# A helical minibinder against an Ilyonectria Ecp2 domain protein

The target was an Ecp2 effector domain-containing protein from the fungus Ilyonectria, possibly just one domain of it.

Target sequence: MQFSYLLAMLPMALAAAVAPTEASKGIVFMGPYSINATADEAAEIVKRDGCGSARDLIDRGDIEFLKNGLQNDDPWSVIAVPRLKGIGWYYGTAMVCVRNPYVFADTYVSRWEAGWAIDYISKMCCSNSGTSSGCQGGDCLASGTDGLTLRVWLQTPQDSCLS

Starting binder, 63 residues: NREERSYELLKQYADVPPEEMRRDGREWLRANGYDPDDPDNEDVRFILALFRYIAKMRRRMLA

This is the structural model for those sequences.
Amino acid sequence: MQFSYLLAMLPMALAAAVAPTEASKGIVFMGPYSINATADEAAEIVKRDGCGSARDLIDRGDIEFLKNGLQNDDPWSVIAVPRLKGIGWYYGTAMVCVRNPYVFADTYVSRWEAGWAIDYISKMCCSNSGTSSGCQGGDCLASGTDGLTLRVWLQTPQDSCLS
Amino acid sequence: NREERSYELLKQYADVPPEEMRRDGREWLRANGYDPDDPDNEDVRFILALFRYIAKMRRRMLA
């Protein structure tokens, strides 16, 4: 949920530092976890965005809750994604998974961009999921704060996004 | 510390227009004793990339 950037960003930043909304409650950070990515770097980055990464349908309400929490509660907090590691956040059936396949470079990702990515994936992929309430998930590209290209998945917490 | 610097600059500049963001990066570098046209300086590359990241995030927020 985004308001006027001049007024909303300042109060949103202050609110996130002082009084996070209940919408962010229950979101769980996971990682960093090692990835087995000796050959993955080029393939992961050049791969097209796709749908269907989740082993079970993801509840669309859980996606919305996760997106809103990441984008409204301390959205500009950056989290390290060390070389050959992955991180994620989950709520209910929804998880965002961010992987760094590079062997020589660490980077950071913002909570806001992780939320943006799952919203983007949901708009791309959920309508083809066979139900009005479920979502097959998918993946897209994102950027580290230093310009490094990363791939992000929308999946369930039971999927092995990090192995 | 690059994590702390990223956080502080993101918080400070999230509400400025994207065009001003690019100018702010070069201006920030000059104010801190860097030559923004020095392509071999790792700190210069980091700061310019971070301001491009901020501008990208701002554009996404407007879409």

The site on the target combined a loop carrying D74, W76 and S77, strand residues including V78, Y108 and S110, a helix bearing W112, E113 and W116, and the stretch from S143 to D146. The binder faced it with helices 1 and 3. All structures and outcomes here came from computational prediction, and none was confirmed by experiment. Each round was built on the current lead, initially the starting binder, and compared with it.

## Helices 1 and 3 across the site

Round 1 combined S6Q, R60W and L62H, and the predicted effect was to weaken binding greatly. The binder's R60 had formed a salt bridge with the target's E113 while lying against W112 and W116, and tryptophan could not supply that charge. S6 had touched the target's V78; L62 had no steady partner. The variant had no reliable pose, so no swap could be singled out.

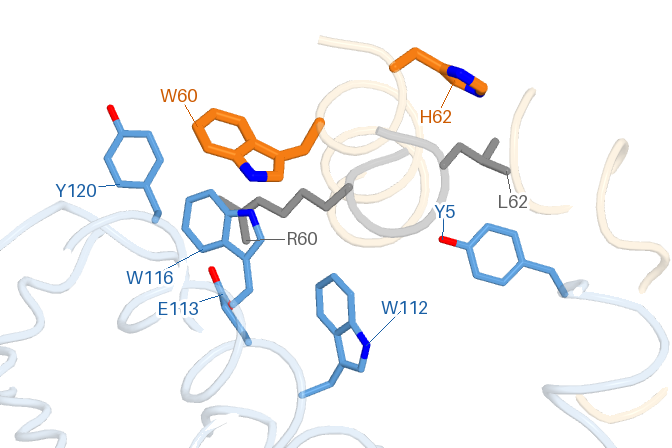
R60W and L62H overlaid on the earlier pose near W112, E113 and W116, with old side chains gray, new ones orange and target residues blue. These views use one predicted model apiece and draw its polar contacts as dashes; the discussion ignores those that don't recur across predictions.

In round 2, K56Q with R58M probably made a much weaker binder than the current lead. K56 had hydrogen-bonded to the target's S143, which the shorter, neutral glutamine might not reach. R58 had no regular target contact, and the variant could not be placed with confidence.

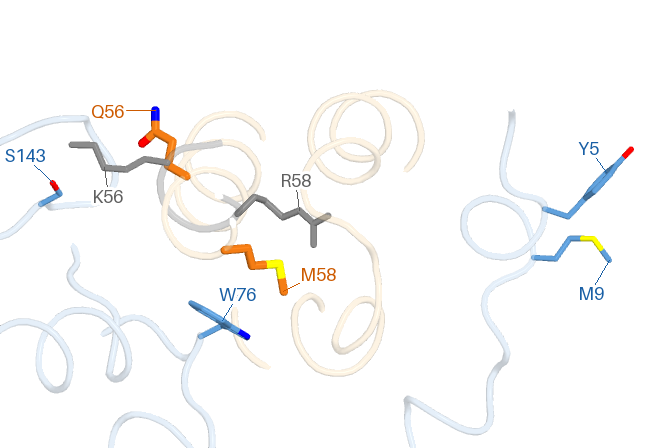
K56Q and R58M, with the target's Y5, M9, W76 and S143.

Round 3 brought E3D, K11E and R58A: a large predicted loss in affinity, with no dependable pose. On helix 1, E3 had rested against the target's Y108 and K11 against W76. Shortening the first and reversing the charge of the second could each have disturbed that helix's seating.

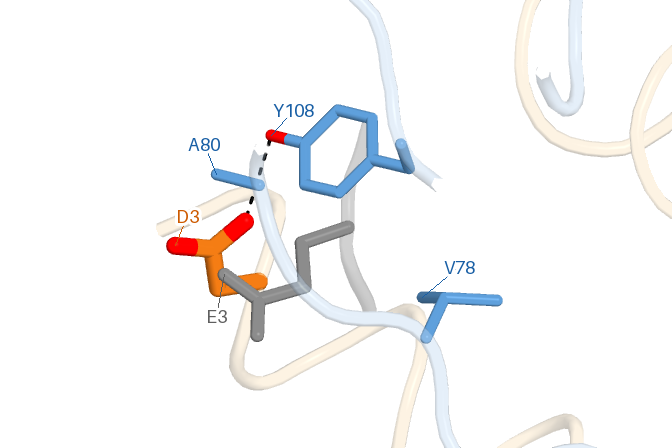
E3D beside the target's V78, A80 and Y108.

In round 4, L10V, K11R and Y53F were computed to weaken binding sharply. L10 and K11 had both leaned on the target's W76, while Y53, on helix 3, had hydrogen-bonded to S110 and E113. Phenylalanine lacks the necessary hydroxyl and valine has less reach than leucine, but the uncertain pose left either explanation open.

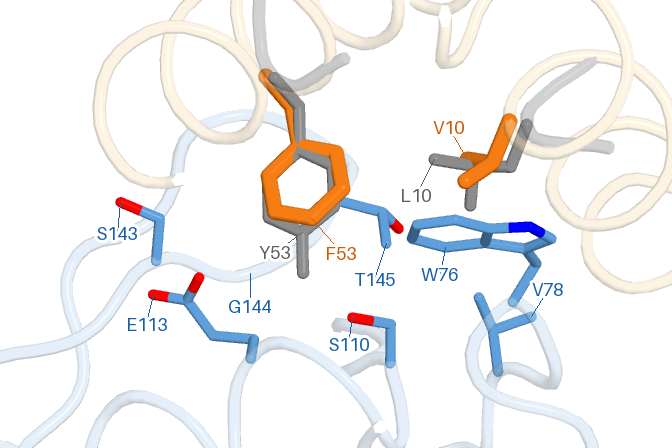
L10V and Y53F among the target's W76, V78, S110, E113 and T145.

Round 5's variant, E3W with Y53W, was also expected to bind far less well, and found no convincing placement. The ring of Y53 had fitted against the target's E113 and S143 through T145, where a bulkier indole might not fit. Tryptophan at position 3, beside Y108, was another suspect.

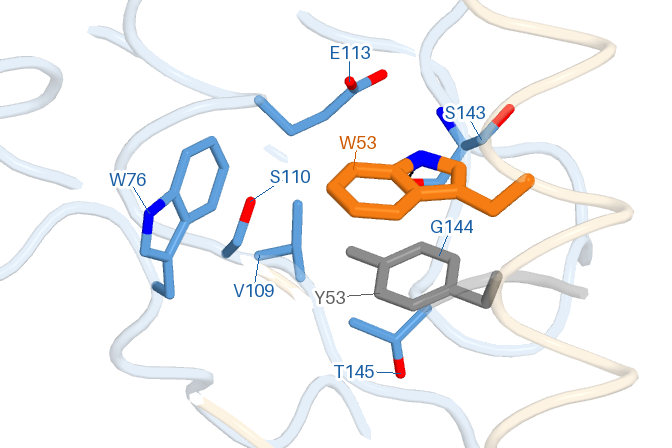
Y53W with the target's S110, E113 and S143 through T145.

Round 6 paired L50Y with R60M, for a steep drop in predicted affinity and an unresolved pose. L50 had only grazed the target's T145, and tyrosine added bulk there. Methionine could offer the target's W112 and W116 a greasy chain, but no charge for E113.

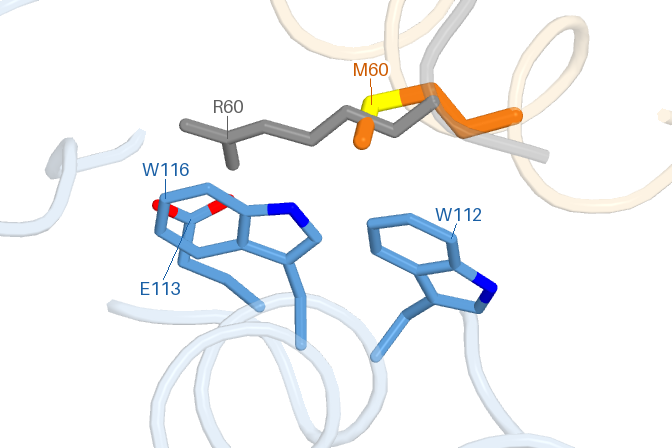
R60M facing the target's W112, E113 and W116.

## Position 58 and the helix faces around it

Round 7 tested R58K alone, which was predicted to weaken binding. Neither side chain held a steady target contact, yet the binder's A14 lost its touch on the target's W76. The effect may have been indirect, through the binder's own packing; the contacts did not explain how.

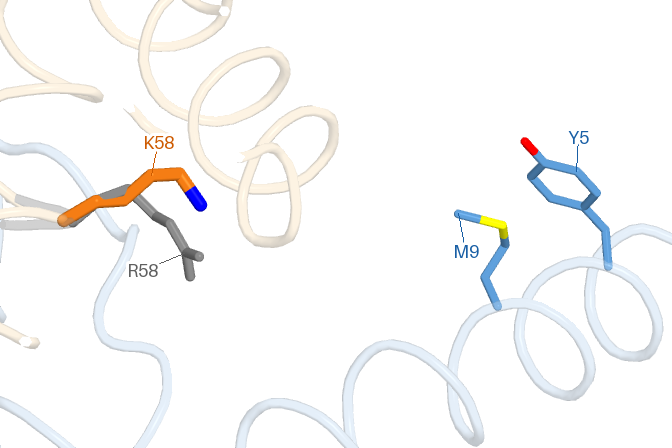
R58K with the target's Y5 and M9.

In round 8, E3D plus R58K probably gave a far weaker binder than the current lead, with no trustworthy pose. Because R58K alone had cost less, E3D appeared to add damage, perhaps because aspartate was too short to lie along the target's Y108.

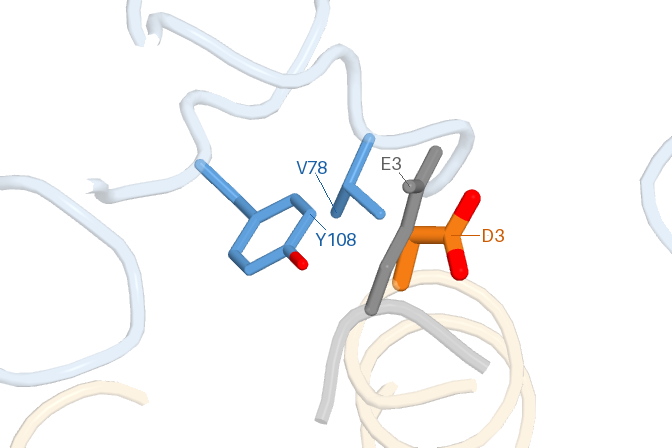
E3D near the target's V78 and Y108.

Round 9 introduced M57W and R58I: a major loss in computed affinity. The binder's flexible M57 had nestled among the target's W76, W112 and E113, where a rigid indole may have been too big. The model could not settle this complex, and the position 58 swap could also have contributed.

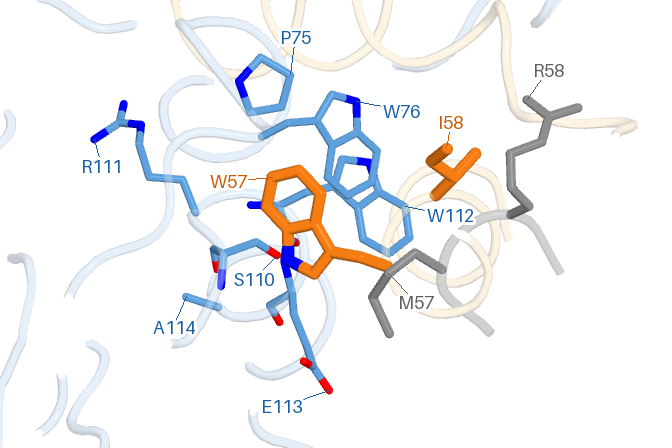
M57W and R58I overlaid on the earlier pose, near the target's W76, W112 and E113.

In round 10, D15E, Y53F and M57Q were predicted to cut binding heavily, leaving the pose in doubt. The binder's loop residue D15 had merely brushed the target's Y5 and M9. The other swaps looked more consequential, removing the Y53 hydroxyl and putting a polar amide between the target's W76 and W112.

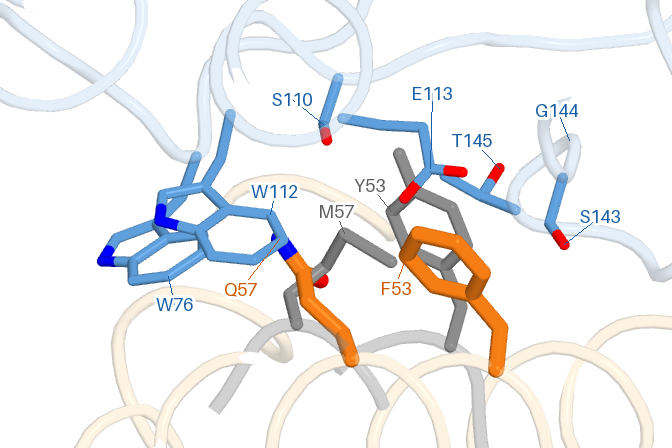
Y53F and M57Q with the target's W76, S110, W112 and E113.

## Around the target's tryptophans

Round 11's A14R and R60N likely produced a much poorer binder, and no firm pose emerged. The small A14 had sat against the target's W76, where arginine might crowd. Asparagine at 60 had neither the length to span W112 and W116 nor the charge to pair with E113.

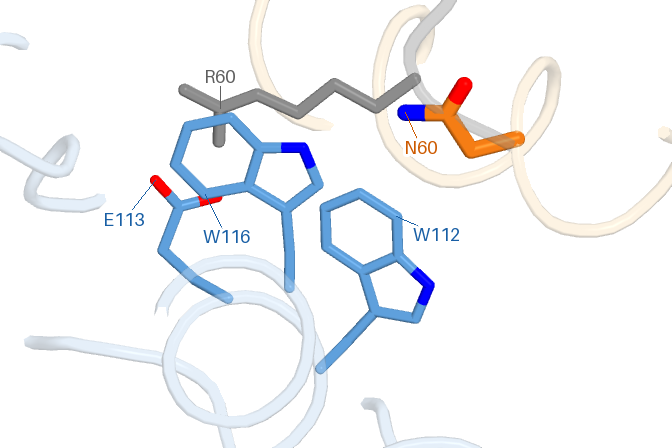
R60N beside the target's W112, E113 and W116.

Round 12 combined L10W and R60W: another large predicted fall in affinity, without a credible pose. Aromatic partners for the target's tryptophans sound attractive, but L10 already met W76 and R60 already met W112 and W116. Crowding or the missing salt bridge could account for the result.

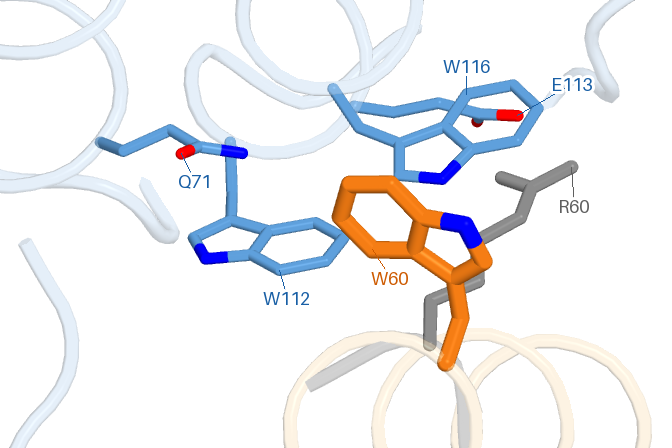
R60W overlaid on the earlier pose, with the target's Q71, W112, E113 and W116.

In round 13, S6E and M57P were modelled as severely weakening binding, and the binder's placement was unclear. Proline probably disrupted helix 3 where M57 had met the target's W76 and W112. Glutamate at 6 also brought a charge toward the hydrophobic V78.

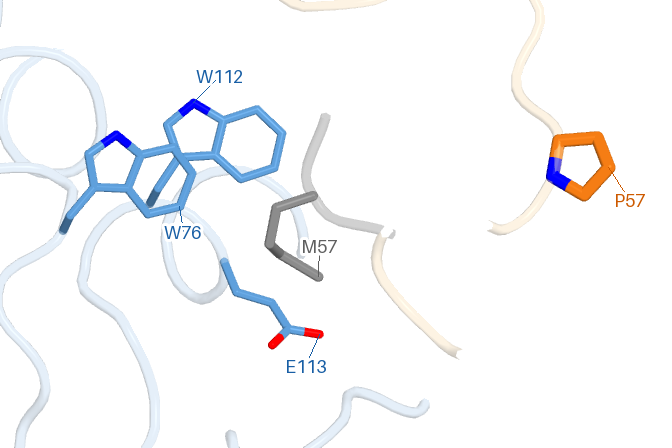
M57P overlaid on the earlier pose, by the target's W76, W112 and E113.

Round 14's variant, Y53F, R58Y and L62Q, was probably far weaker than the current lead, again with an uncertain pose. Of these positions only 53 had steadily engaged the target. That cast further suspicion on losing the hydroxyl that bonded to S110 and E113, although Y53F was never tested alone.

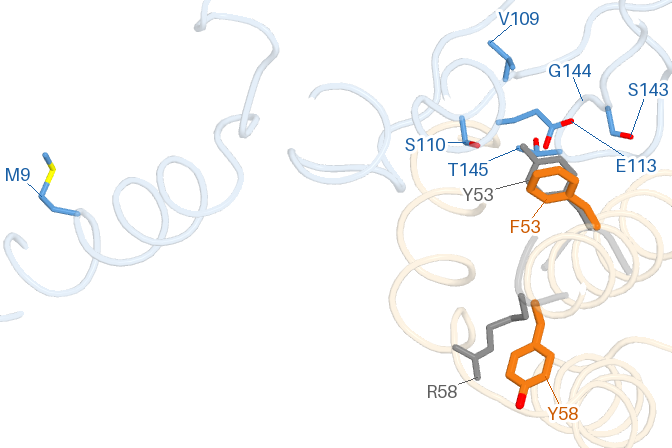
Y53F and R58Y with the target's M9, S110, E113 and T145.

## Helix 1, the adjoining loop and helix 2

Round 15 brought E4R, Y7K and D24L: a gain in predicted affinity, and all were carried forward. Y7 had hydrogen-bonded to the target's D74 and lain against D74, W76 and S77. K7 made a salt bridge with D74 while still touching W76 and S77. That charge pairing was the likeliest explanation, since positions 4 and 24 had no steady target contact, but it was not isolated.

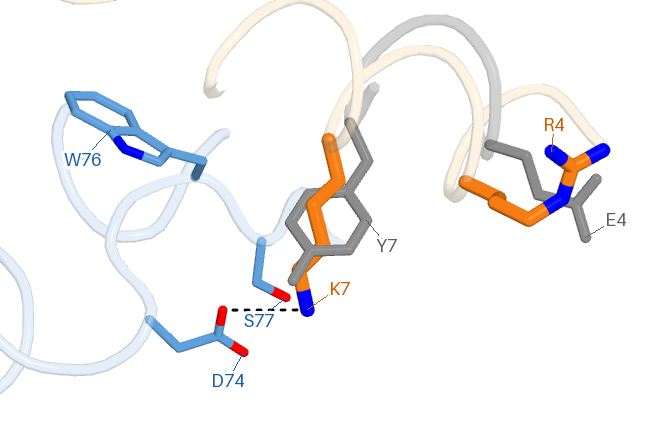
Y7K and E4R with the target's D74, W76 and S77.

In round 16, Y13F and D15G were predicted to strengthen binding, and both joined the current lead. Neither position consistently touched the target, before or after. Elsewhere, the binder's F46 gained contact with the target's Y108 and D146. Y53 picked up a hydrogen bond to E113 while losing one to the S110 backbone, along with its packing against S110 and G144. A glycine in the loop may have let the helices settle differently.

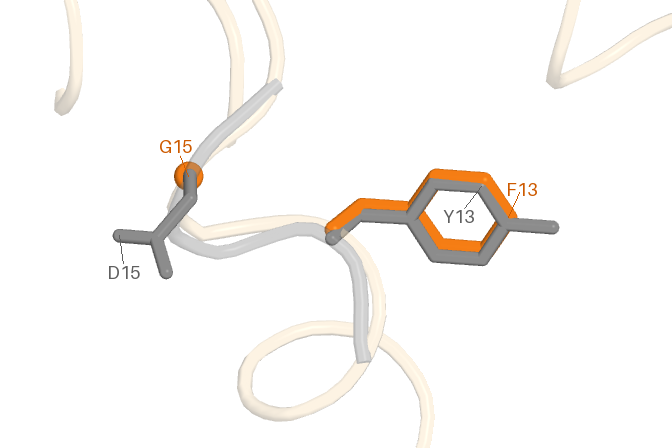
Y13F and D15G, with no target residue close enough to draw.

Round 17's R2I, E3P and S6L probably made a much weaker binder, which could not be docked reliably. In the current lead, R2 and E3 had both touched the target's Y108, and E3 had hydrogen-bonded to the A80 backbone. Proline could not reproduce that side-chain bond, and leucine may have been too large for the space S6 occupied against V78.

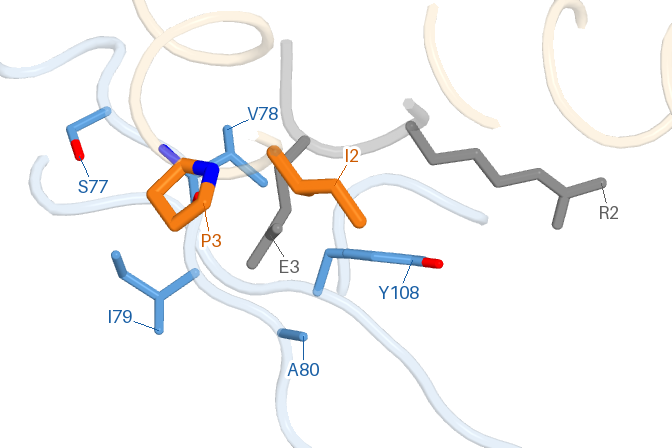
R2I and E3P overlaid on the earlier pose, near the target's V78, A80 and Y108.

Round 18 tested M21A alone: a computed gain in affinity, and the swap was kept. This helix 2 position had no steady target contact as either residue, so the contacts offered no explanation. Alanine's preference for helices may have helped the fold.

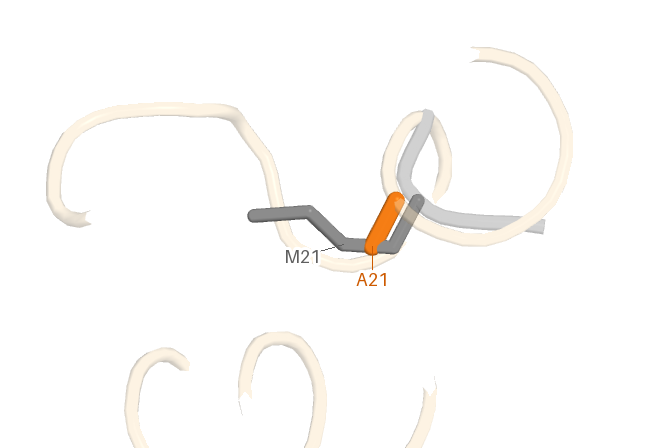
M21A, with no target residue near enough to show.

## The interface as a whole

The best design carried E4R, Y7K, Y13F, D15G, M21A and D24L. It was predicted to bind far better than the starting binder, with a confidently modelled interface.

Final sequence: NRERRSKELLKQFAGVPPEEARRLGREWLRANGYDPDDPDNEDVRFILALFRYIAKMRRRMLA

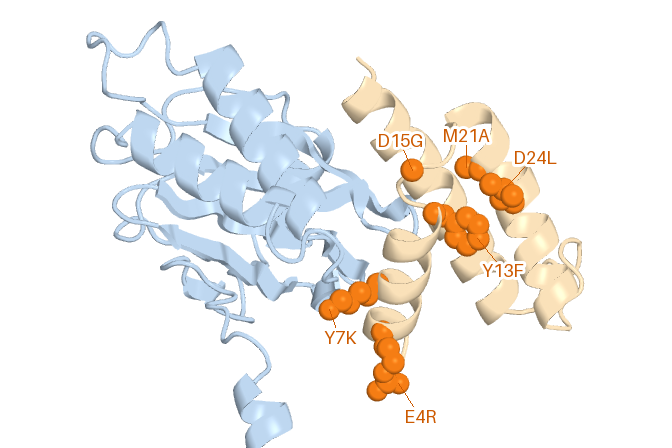
The final complex, with the target pale blue, the binder pale orange and the side chains that differ from the start as orange spheres.

The predictions favored surrounding the target's W76 with modest aliphatic surfaces from the binder's K7, L10, K11, A14, M57 and M61, the last two also meeting W112. They favored long, positive side chains at 7 and 60, paired with the target's D74 and E113 and resting against its tryptophans. Tyrosine suited 53, where it hydrogen-bonded to both S110 and E113 in the final model, and lysine suited 56, bonding to S143. The binder's R2, E3 and F46 covered Y108, a small S6 fitted against V78, and F46, A49 and L50 lined T145 and D146.

The predictions disfavored variants that put tryptophan or proline into the contact faces, shortened E3, removed the Y53 hydroxyl or neutralized R60, though these swaps always came in combination. Even a conservative change at R58 was disfavored. The favored route preserved helix 3, offered D74 a positive partner and adjusted positions away from the interface.